Mutating a nanobody against a DNA-entry nuclease

The target is a DNA-entry nuclease from Paenibacillaceae, or possibly one domain of it: MQGDGVRYDRYNRMLYHPDYHPNQGKPYTTKENAYLCKHYIRGQVKTLALDMGRTEHSIRQHVNELRRLGQFDHYKSMVFKDE

The starting nanobody, numbered sequentially along its chain, is: DVQLVESGGGLVNPGGSLRLSCAASGRKKDIPIMGWFRQAPGKEREFVVAITLSGHTEDAVSLEGRFTISRDNAKNTVYLQINSLRPEDTAVYYCASGRPAIGLDLSSESRYDYWGQGTLVTVSS

Co-folded model of the target and the binder:
Amino acid sequence: MQGDGVRYDRYNRMLYHPDYHPNQGKPYTTKENAYLCKHYIRGQVKTLALDMGRTEHSIRQHVNELRRLGQFDHYKSMVFKDE
Amino acid sequence: DVQLVESGGGLVNPGGSLRLSCAASGRKKDIPIMGWFRQAPGKEREFVVAITLSGHTEDAVSLEGRFTISRDNAKNTVYLQINSLRPEDTAVYYCASGRPAIGLDLSSESRYDYWGQGTLVTVSS
Repeated sequence: MQGDGVRYDRYNRMLYHPDYHPNQGKPYTTKENAYLCKHYIRGQVKTLALDMGRTEHSIRQHVNELRRLGQFDHYKSMVFKDE
Repeated sequence: DVQLVESGGGLVNPGGSLRLSCAASGRKKDIPIMGWFRQAPGKEREFVVAITLSGHTEDAVSLEGRFTISRDNAKNTVYLQINSLRPEDTAVYYCASGRPAIGLDLSSESRYDYWGQGTLVTVSS
């Protein structure tokens, strides 16, 4: 495996890399908030962060904010329709 | 950067089952989204099913749950299990890989950057 410039902090969380985190710094859409809250499971944030194209740190910060605002359960229970 | 090779297509009787495979190679990165599309003769290519790195799946509602995707991250391979095959399932099946996008809509072809050459599934009468 060739090195790809991926760096990790001391907790083994991937630091920002443009190939892995194309959504970093962008606002969360309603659908993203729902996906995040439905799939936020302890011990599995690494894969969720990669799915969403954001760093693990950003995901954890955003969940903390949603919980502080009382919005986590709202998004977790949200249902979407096509059109 | 990514090459996708489908396999497992062939001729199958109605009511039968078939398992397709898609092996990804090239630069060894975690691939966030992998999906299956199909194109029947004379028709537009359509979404079948996709899976994220965390194991979340979305499938086309019209396919009634007959198509199941799974992935083996150690092998960089995804599988498509097709059950209760019908003549209208006859198509070339394409594997695709994509980057995460805002909105997490897995069904749009525009989210997939790399495509395989396809594998033909024919359901006889």

Nothing here has been measured: every structure and every effect on binding is a model's prediction.

How should Arg27Leu rank against the starting design, our first parent? Arg27, in the binder's CDR1 loop, only grazes the target's Gly3 and Asp19.

Result: Below the parent in predicted binding. The mutant cannot be placed reliably on the target. Losing a positive charge near Asp19 may matter, but such faint contacts explain little.

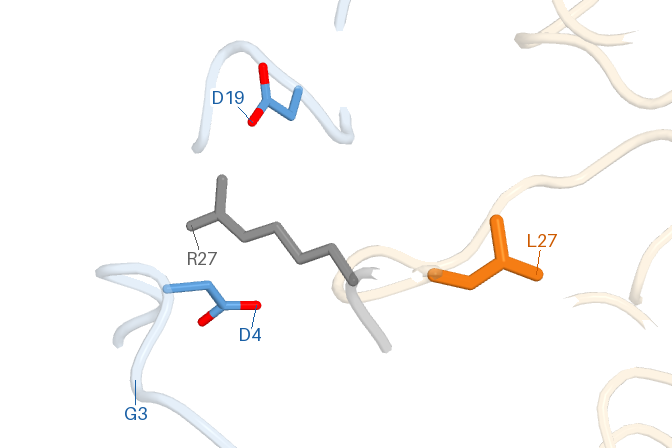
Arg27Leu laid onto the parent's pose near the target's Gly3, Asp4 and Asp19, with the old side chain gray, the new one orange and target residues blue. Throughout, dashed lines are the polar contacts of just the one model drawn; the text follows the consensus of the predictions, so the two can differ.

Is Ile102Val an improvement? Ile102, in CDR3, brushes the target's Asn23, Lys26, Thr29 and Glu32.

Result: No, it is predicted to be on par, so the parent stays. Valine just reaches Glu32, and the binder's Lys28 picks up the target's Tyr20. Trimming a methyl group from a loosely engaged side chain probably costs little.

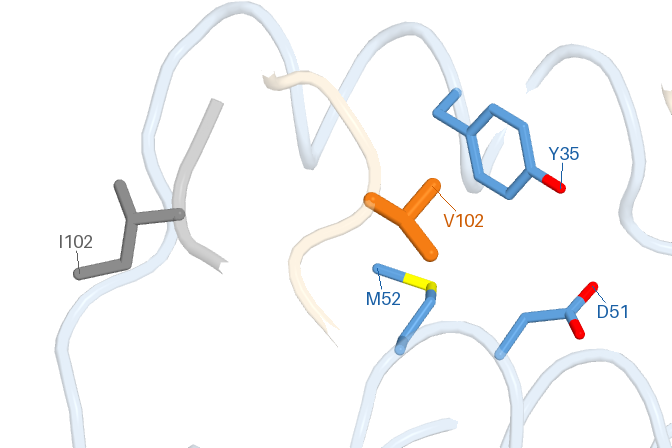
Ile102Val, with the old binder laid onto the new pose, beside the target's Tyr35, Asp51 and Met52.

Does Ser54Leu help or harm? Ser54, in CDR2, rests on the target's Thr47 and hydrogen-bonds to Asp51 through both side chain and backbone.

Result: It helps predicted binding, and the mutant becomes the parent. Leucine keeps the backbone bond and nestles among the target's Tyr35, His39, Gln44, Thr47, Leu48 and Asp51. Filling this mostly helical pocket with a nonpolar group likely outweighs the lost hydroxyl. Elsewhere, the binder's Lys28 and Lys29 gain hydrogen bonds to the target's Asp19 and Tyr20 respectively, while its Leu104 leaves Tyr35.

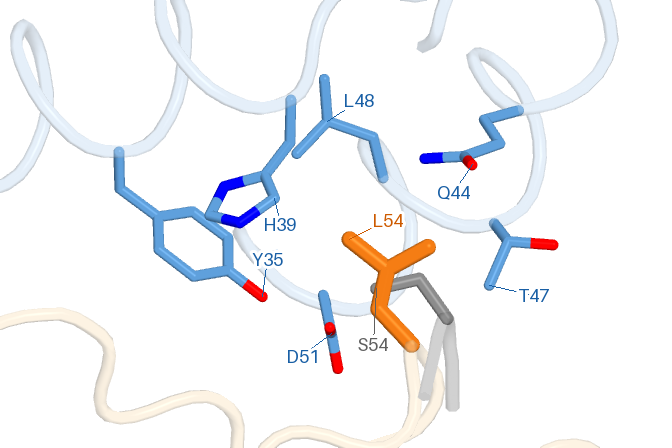
Ser54Leu among the target's Tyr35, His39, Gln44, Thr47, Leu48 and Asp51.

Where does Lys28Thr rank against this parent? Lys28, in CDR1, lies against the target's Tyr20 and hydrogen-bonds to the backbone of Asp19.

Result: Lower, by prediction. Threonine makes no lasting contact, and the backbone bond from the binder's Lys29 to Tyr20 goes too. The short, branched side chain seems poorly shaped to meet this target loop.

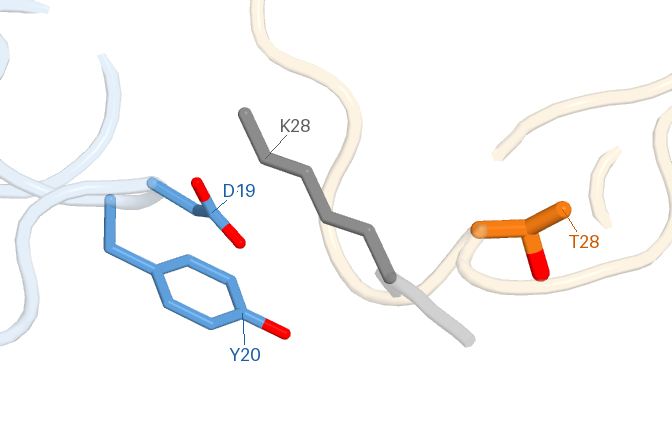
Lys28Thr beside the target's Asp19 and Tyr20.

Is Lys29Tyr an improvement on the parent? Lys29, next along CDR1, hydrogen-bonds through its backbone to the target's Tyr20.

Result: No, it is a predicted step backward. Tyrosine meets the target's Val6, Met14 and Tyr20 and hydrogen-bonds to Tyr8, and the binder's Leu53 gains contact with Asp51. However, the binder's Lys28 loses Asp19 and Tyr20, and its Asp30 loses Leu50. In this pose, the ring appears to find room at its neighbors' expense.

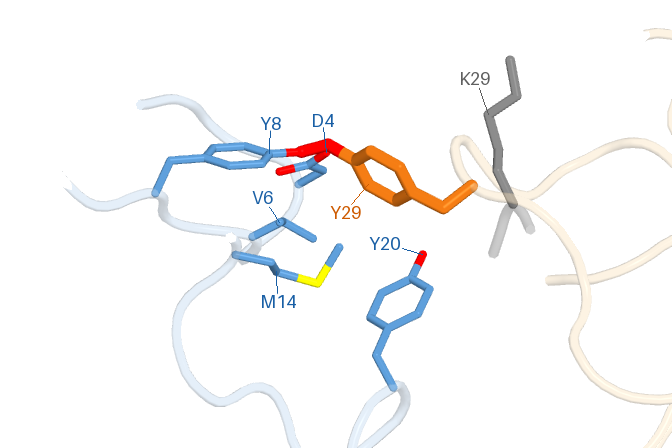
Lys29Tyr with the target's Val6, Tyr8, Met14 and Tyr20.

Does Leu53Pro help or harm? Leu53, in CDR2, leans on the target's Thr47 and Leu50 and makes a backbone hydrogen bond to Asp51.

Result: It harms predicted binding badly, and no dependable pose emerges. Proline has no amide hydrogen to donate and restricts the backbone, so it probably disrupts the loop's hold on Asp51, besides removing leucine's nonpolar reach.

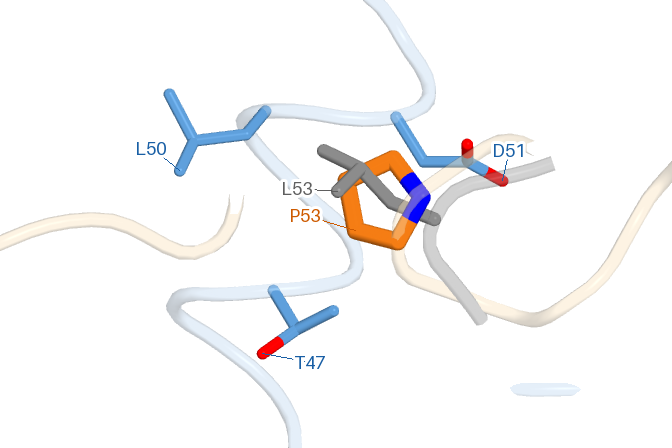
Leu53Pro beside the target's Thr47, Leu50 and Asp51.

How should Leu54Phe rank? The binder's Leu54 occupies the pocket between the target's Tyr35, His39, Gln44, Thr47 and Leu48, with its backbone bonded to Asp51.

Result: Far below the parent in predicted binding, with no trustworthy placement on the target. Since leucine does better than both serine and phenylalanine, the pocket seems to welcome nonpolar bulk only up to a point. A broad, rigid ring likely does not fit.

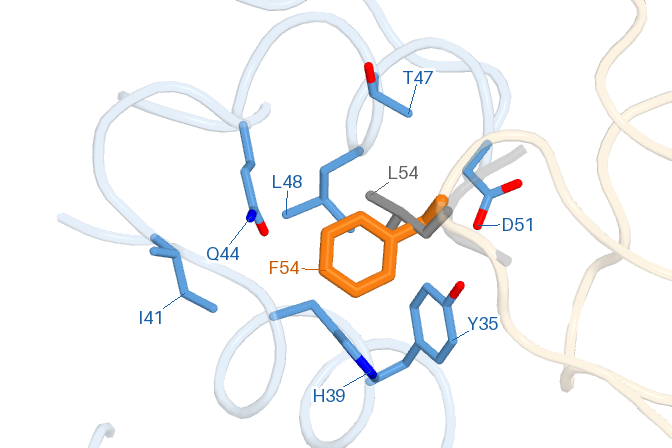
Leu54Phe with the target's Tyr35, His39, Ile41, Gln44, Thr47, Leu48 and Asp51.

Is Ile102Phe an improvement? In the current parent, CDR3's Ile102 sits against the target's Tyr35 and Met52.

Result: No, the model sees a step backward. Phenylalanine keeps those contacts and adds the target's Glu32, but the binder's Leu53 and Leu54 lose their backbone bonds to Asp51. The larger side chain may lever CDR2 out of position, a poor trade for extra surface.

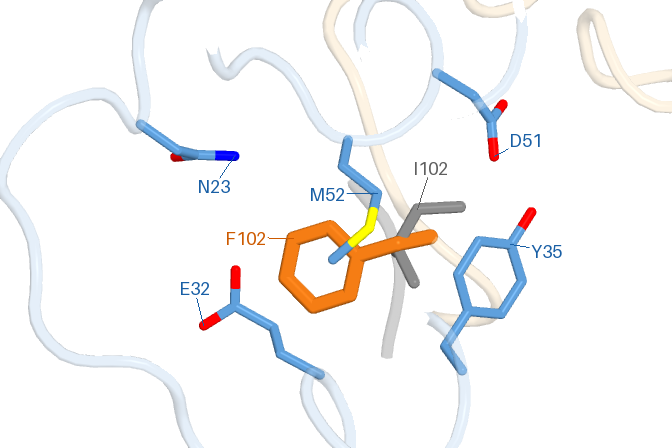
Ile102Phe near the target's Glu32, Tyr35, Asp51 and Met52.

Does His56Tyr help or harm? His56, in CDR2, touches the target's Tyr35 and His39 and hydrogen-bonds to the latter.

Result: Neither, really, according to the prediction, and the parent stays. Tyrosine keeps only Tyr35, and the binder's Lys29 loses its backbone bond to Tyr20. The hydrogen bond to His39 appears dispensable.

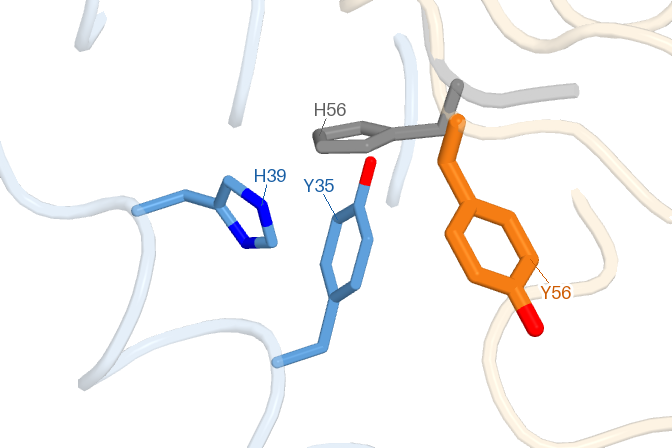
His56Tyr beside the target's Tyr35 and His39.

How should His56Val rank? It replaces the same binder histidine, with its contact to the target's Tyr35 and hydrogen bond to His39.

Result: Above the parent in predicted binding, so it is carried forward. Valine also keeps only Tyr35, so the contacts alone do not explain its edge over tyrosine. A compact nonpolar side chain may sit more comfortably here than either ring.

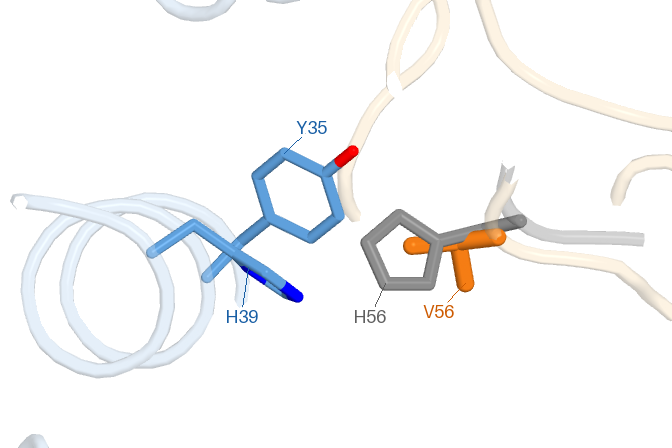
His56Val beside the target's Tyr35 and His39.

Is Lys29Tyr an improvement with Val56 in place? The binder's Lys29 now touches the target's Met1.

Result: No, it is a step backward in predicted binding. Tyrosine only skims the target's Tyr20, while the binder's Lys28 again loses Asp19 and Tyr20 and its Asp30 loses Leu50. The ring seems to unsettle CDR1 for almost no return.

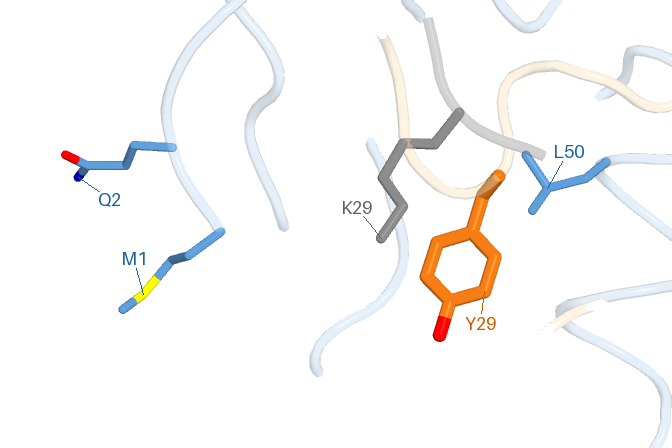
Lys29Tyr with the target's Met1, Gln2 and Leu50.

Does Lys28Thr help or harm in this background? The binder's Lys28 still meets the target's Tyr20 and bonds to the backbone of Asp19.

Result: It harms predicted binding. Threonine again finds no stable partner, and a new contact between the binder's Ile102 and the target's Asp51 does not compensate. Losing hold of the Asp19 and Tyr20 loop is the likely cost.

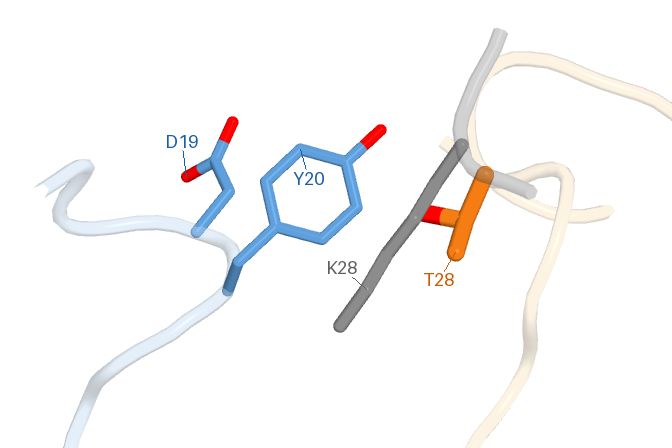
Lys28Thr near the target's Asp19 and Tyr20.

Where does Pro32Ile rank against the parent? Pro32, in CDR1, makes only glancing contact with the target's Leu50 and Asp51.

Result: Higher, by prediction, making it the new parent. Isoleucine settles against Leu50 and the pose shifts. The binder's Lys29 now lies on the target's Asp19 and Tyr20, and Arg99 in CDR3 forms a salt bridge with Asp19, while the binder's Lys28 and Asp30 give up their earlier contacts. Removing proline's constraint and adding nonpolar reach may together allow a better seating.

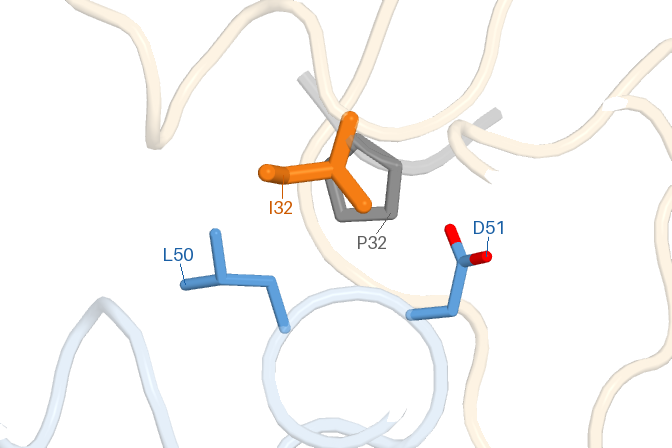
Pro32Ile beside the target's Leu50 and Asp51.

Is Lys29Tyr an improvement in the shifted pose? Here the binder's Lys29 contacts the target's Asp19 and Tyr20 and forms a salt bridge with Asp19.

Result: Yes, a predicted improvement, and it joins the parent. Tyrosine gives up the salt bridge but stays against both residues. The binder's Leu53 gains the target's Asp51, and its Ile102 gains Glu32 and Tyr35 as its Leu104 lets go of that helix. The mutation that lost out twice probably works now because Pro32Ile has positioned CDR1 so that a ring can lie on the target loop.

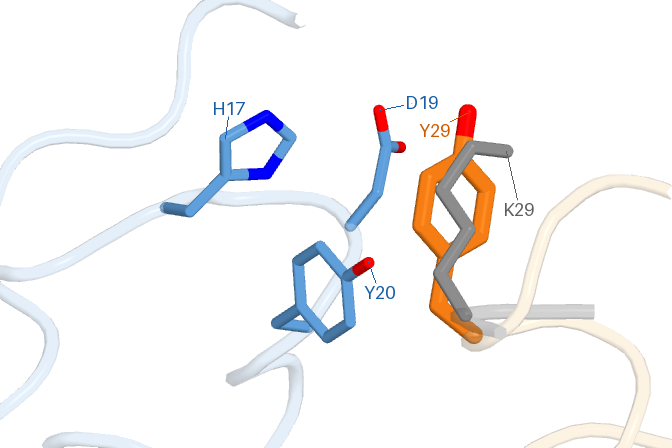
Lys29Tyr with the target's His17, Asp19 and Tyr20.

Does Lys28Pro help or harm? In this parent, the binder's Lys28 touches only the target's Tyr20.

Result: Neither, really; predicted binding is about the same, and lysine stays. Proline keeps the Tyr20 contact, which threonine failed to do in the earlier pose. That contact, rather than a positive charge, seems to be what this position now supplies.

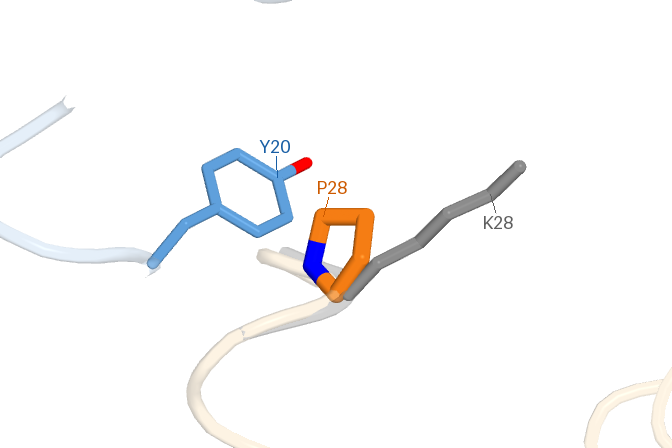
Lys28Pro beside the target's Tyr20.

How should Tyr29Gln rank? The binder's Tyr29 lies across the target's Asp19 and Tyr20.

Result: Below the parent in predicted binding. Glutamine reaches both residues and even adds a hydrogen bond to Tyr20. In this pose a broad, flat ring is apparently worth more than a flexible polar chain, whose exposed hydrogen bond must compete with water.

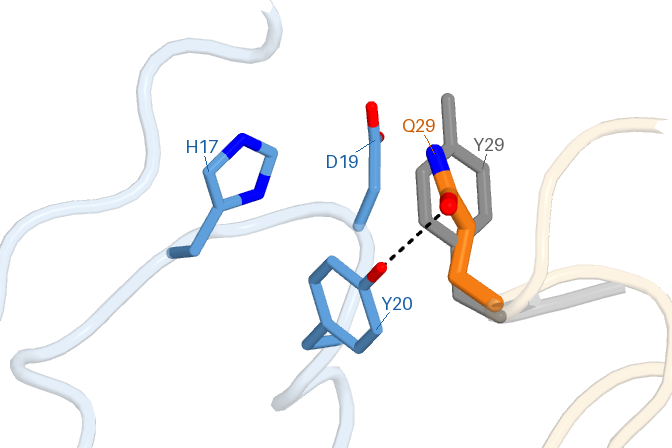
Tyr29Gln with the target's His17, Asp19 and Tyr20.

Is Arg99Asn an improvement? Arg99, in CDR3, forms a salt bridge with the target's Asp19 and hydrogen-bonds to its backbone.

Result: No, it is a predicted step backward. Asparagine holds no consistent contact, and the binder's Leu53 and Ile102 lose the target's Asp51 and Glu32 respectively. It probably lacks both the length and the charge to engage Asp19.

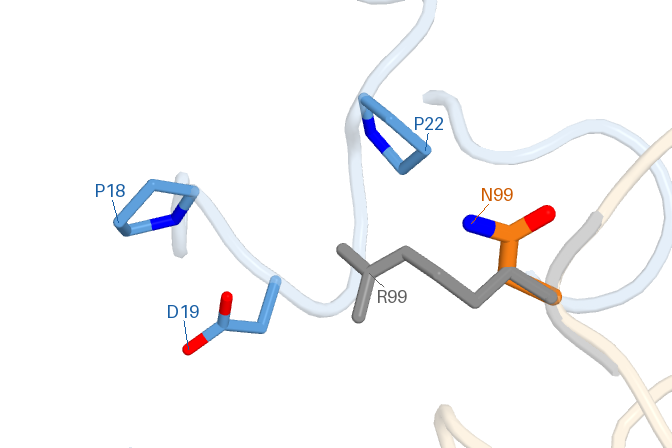
Arg99Asn near the target's Pro18, Asp19 and Pro22.

Does Tyr29Phe help or harm? This removes only the hydroxyl from the binder ring resting on the target's Asp19 and Tyr20.

Result: Neither, really, in the model, so tyrosine stays. Phenylalanine keeps the same contacts. Together with the glutamine mutant, this suggests that the ring does the work and the hydroxyl adds little.

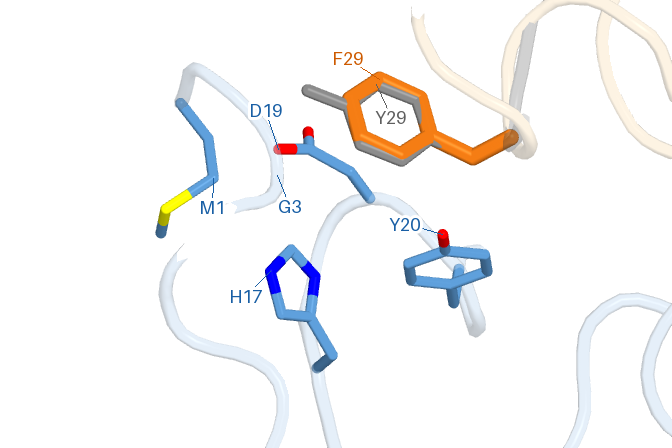
Tyr29Phe with the target's His17, Asp19 and Tyr20.

The best design carries Ser54Leu, His56Val, Pro32Ile and Lys29Tyr. It is predicted to bind far better than the start, with a confidently modelled interface, and its sequence is: DVQLVESGGGLVNPGGSLRLSCAASGRKYDIIIMGWFRQAPGKEREFVVAITLLGVTEDAVSLEGRFTISRDNAKNTVYLQINSLRPEDTAVYYCASGRPAIGLDLSSESRYDYWGQGTLVTVSS

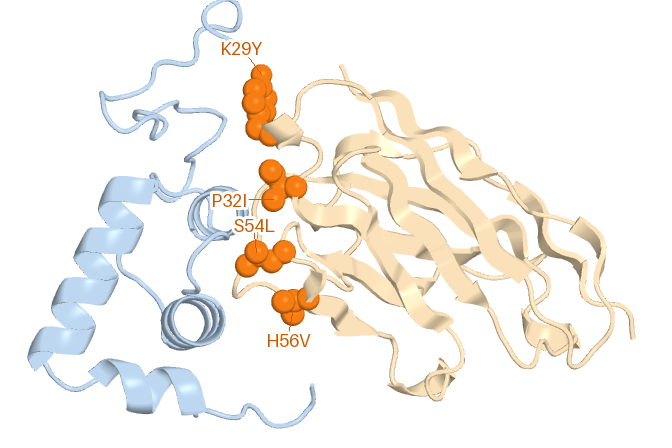
The final complex, with the target pale blue, the binder pale orange and the side chains that differ from the start as orange spheres.

So what does this target want? On its helices, the predictions favor a CDR2 anchored to the target's Asp51 by hydrogen bonds from Thr52, which also bonds to Tyr35, and from the backbones of Leu53 and Leu54. Binder position 54 suits leucine, which fills the pocket lined by the target's Tyr35, His39, Gln44, Thr47 and Leu48. Position 56 favors a compact valine beside Tyr35 and His39, and positions 32 and 102 suit aliphatic side chains, with isoleucines near the target's Asp51 in the final design.

On the target's Asp19 and Tyr20 loop, the predictions favor a long, positive arginine at binder position 99, a residue at 28 that keeps touching Tyr20, and an aromatic ring at 29, though the ring pays off only once Ile32 is in place. They argue against proline at binder position 53, phenylalanine at 54 or 102, leucine at 27, threonine at 28, glutamine at 29 and asparagine at 99, and against adding contacts that cost the backbone bonds to Asp51.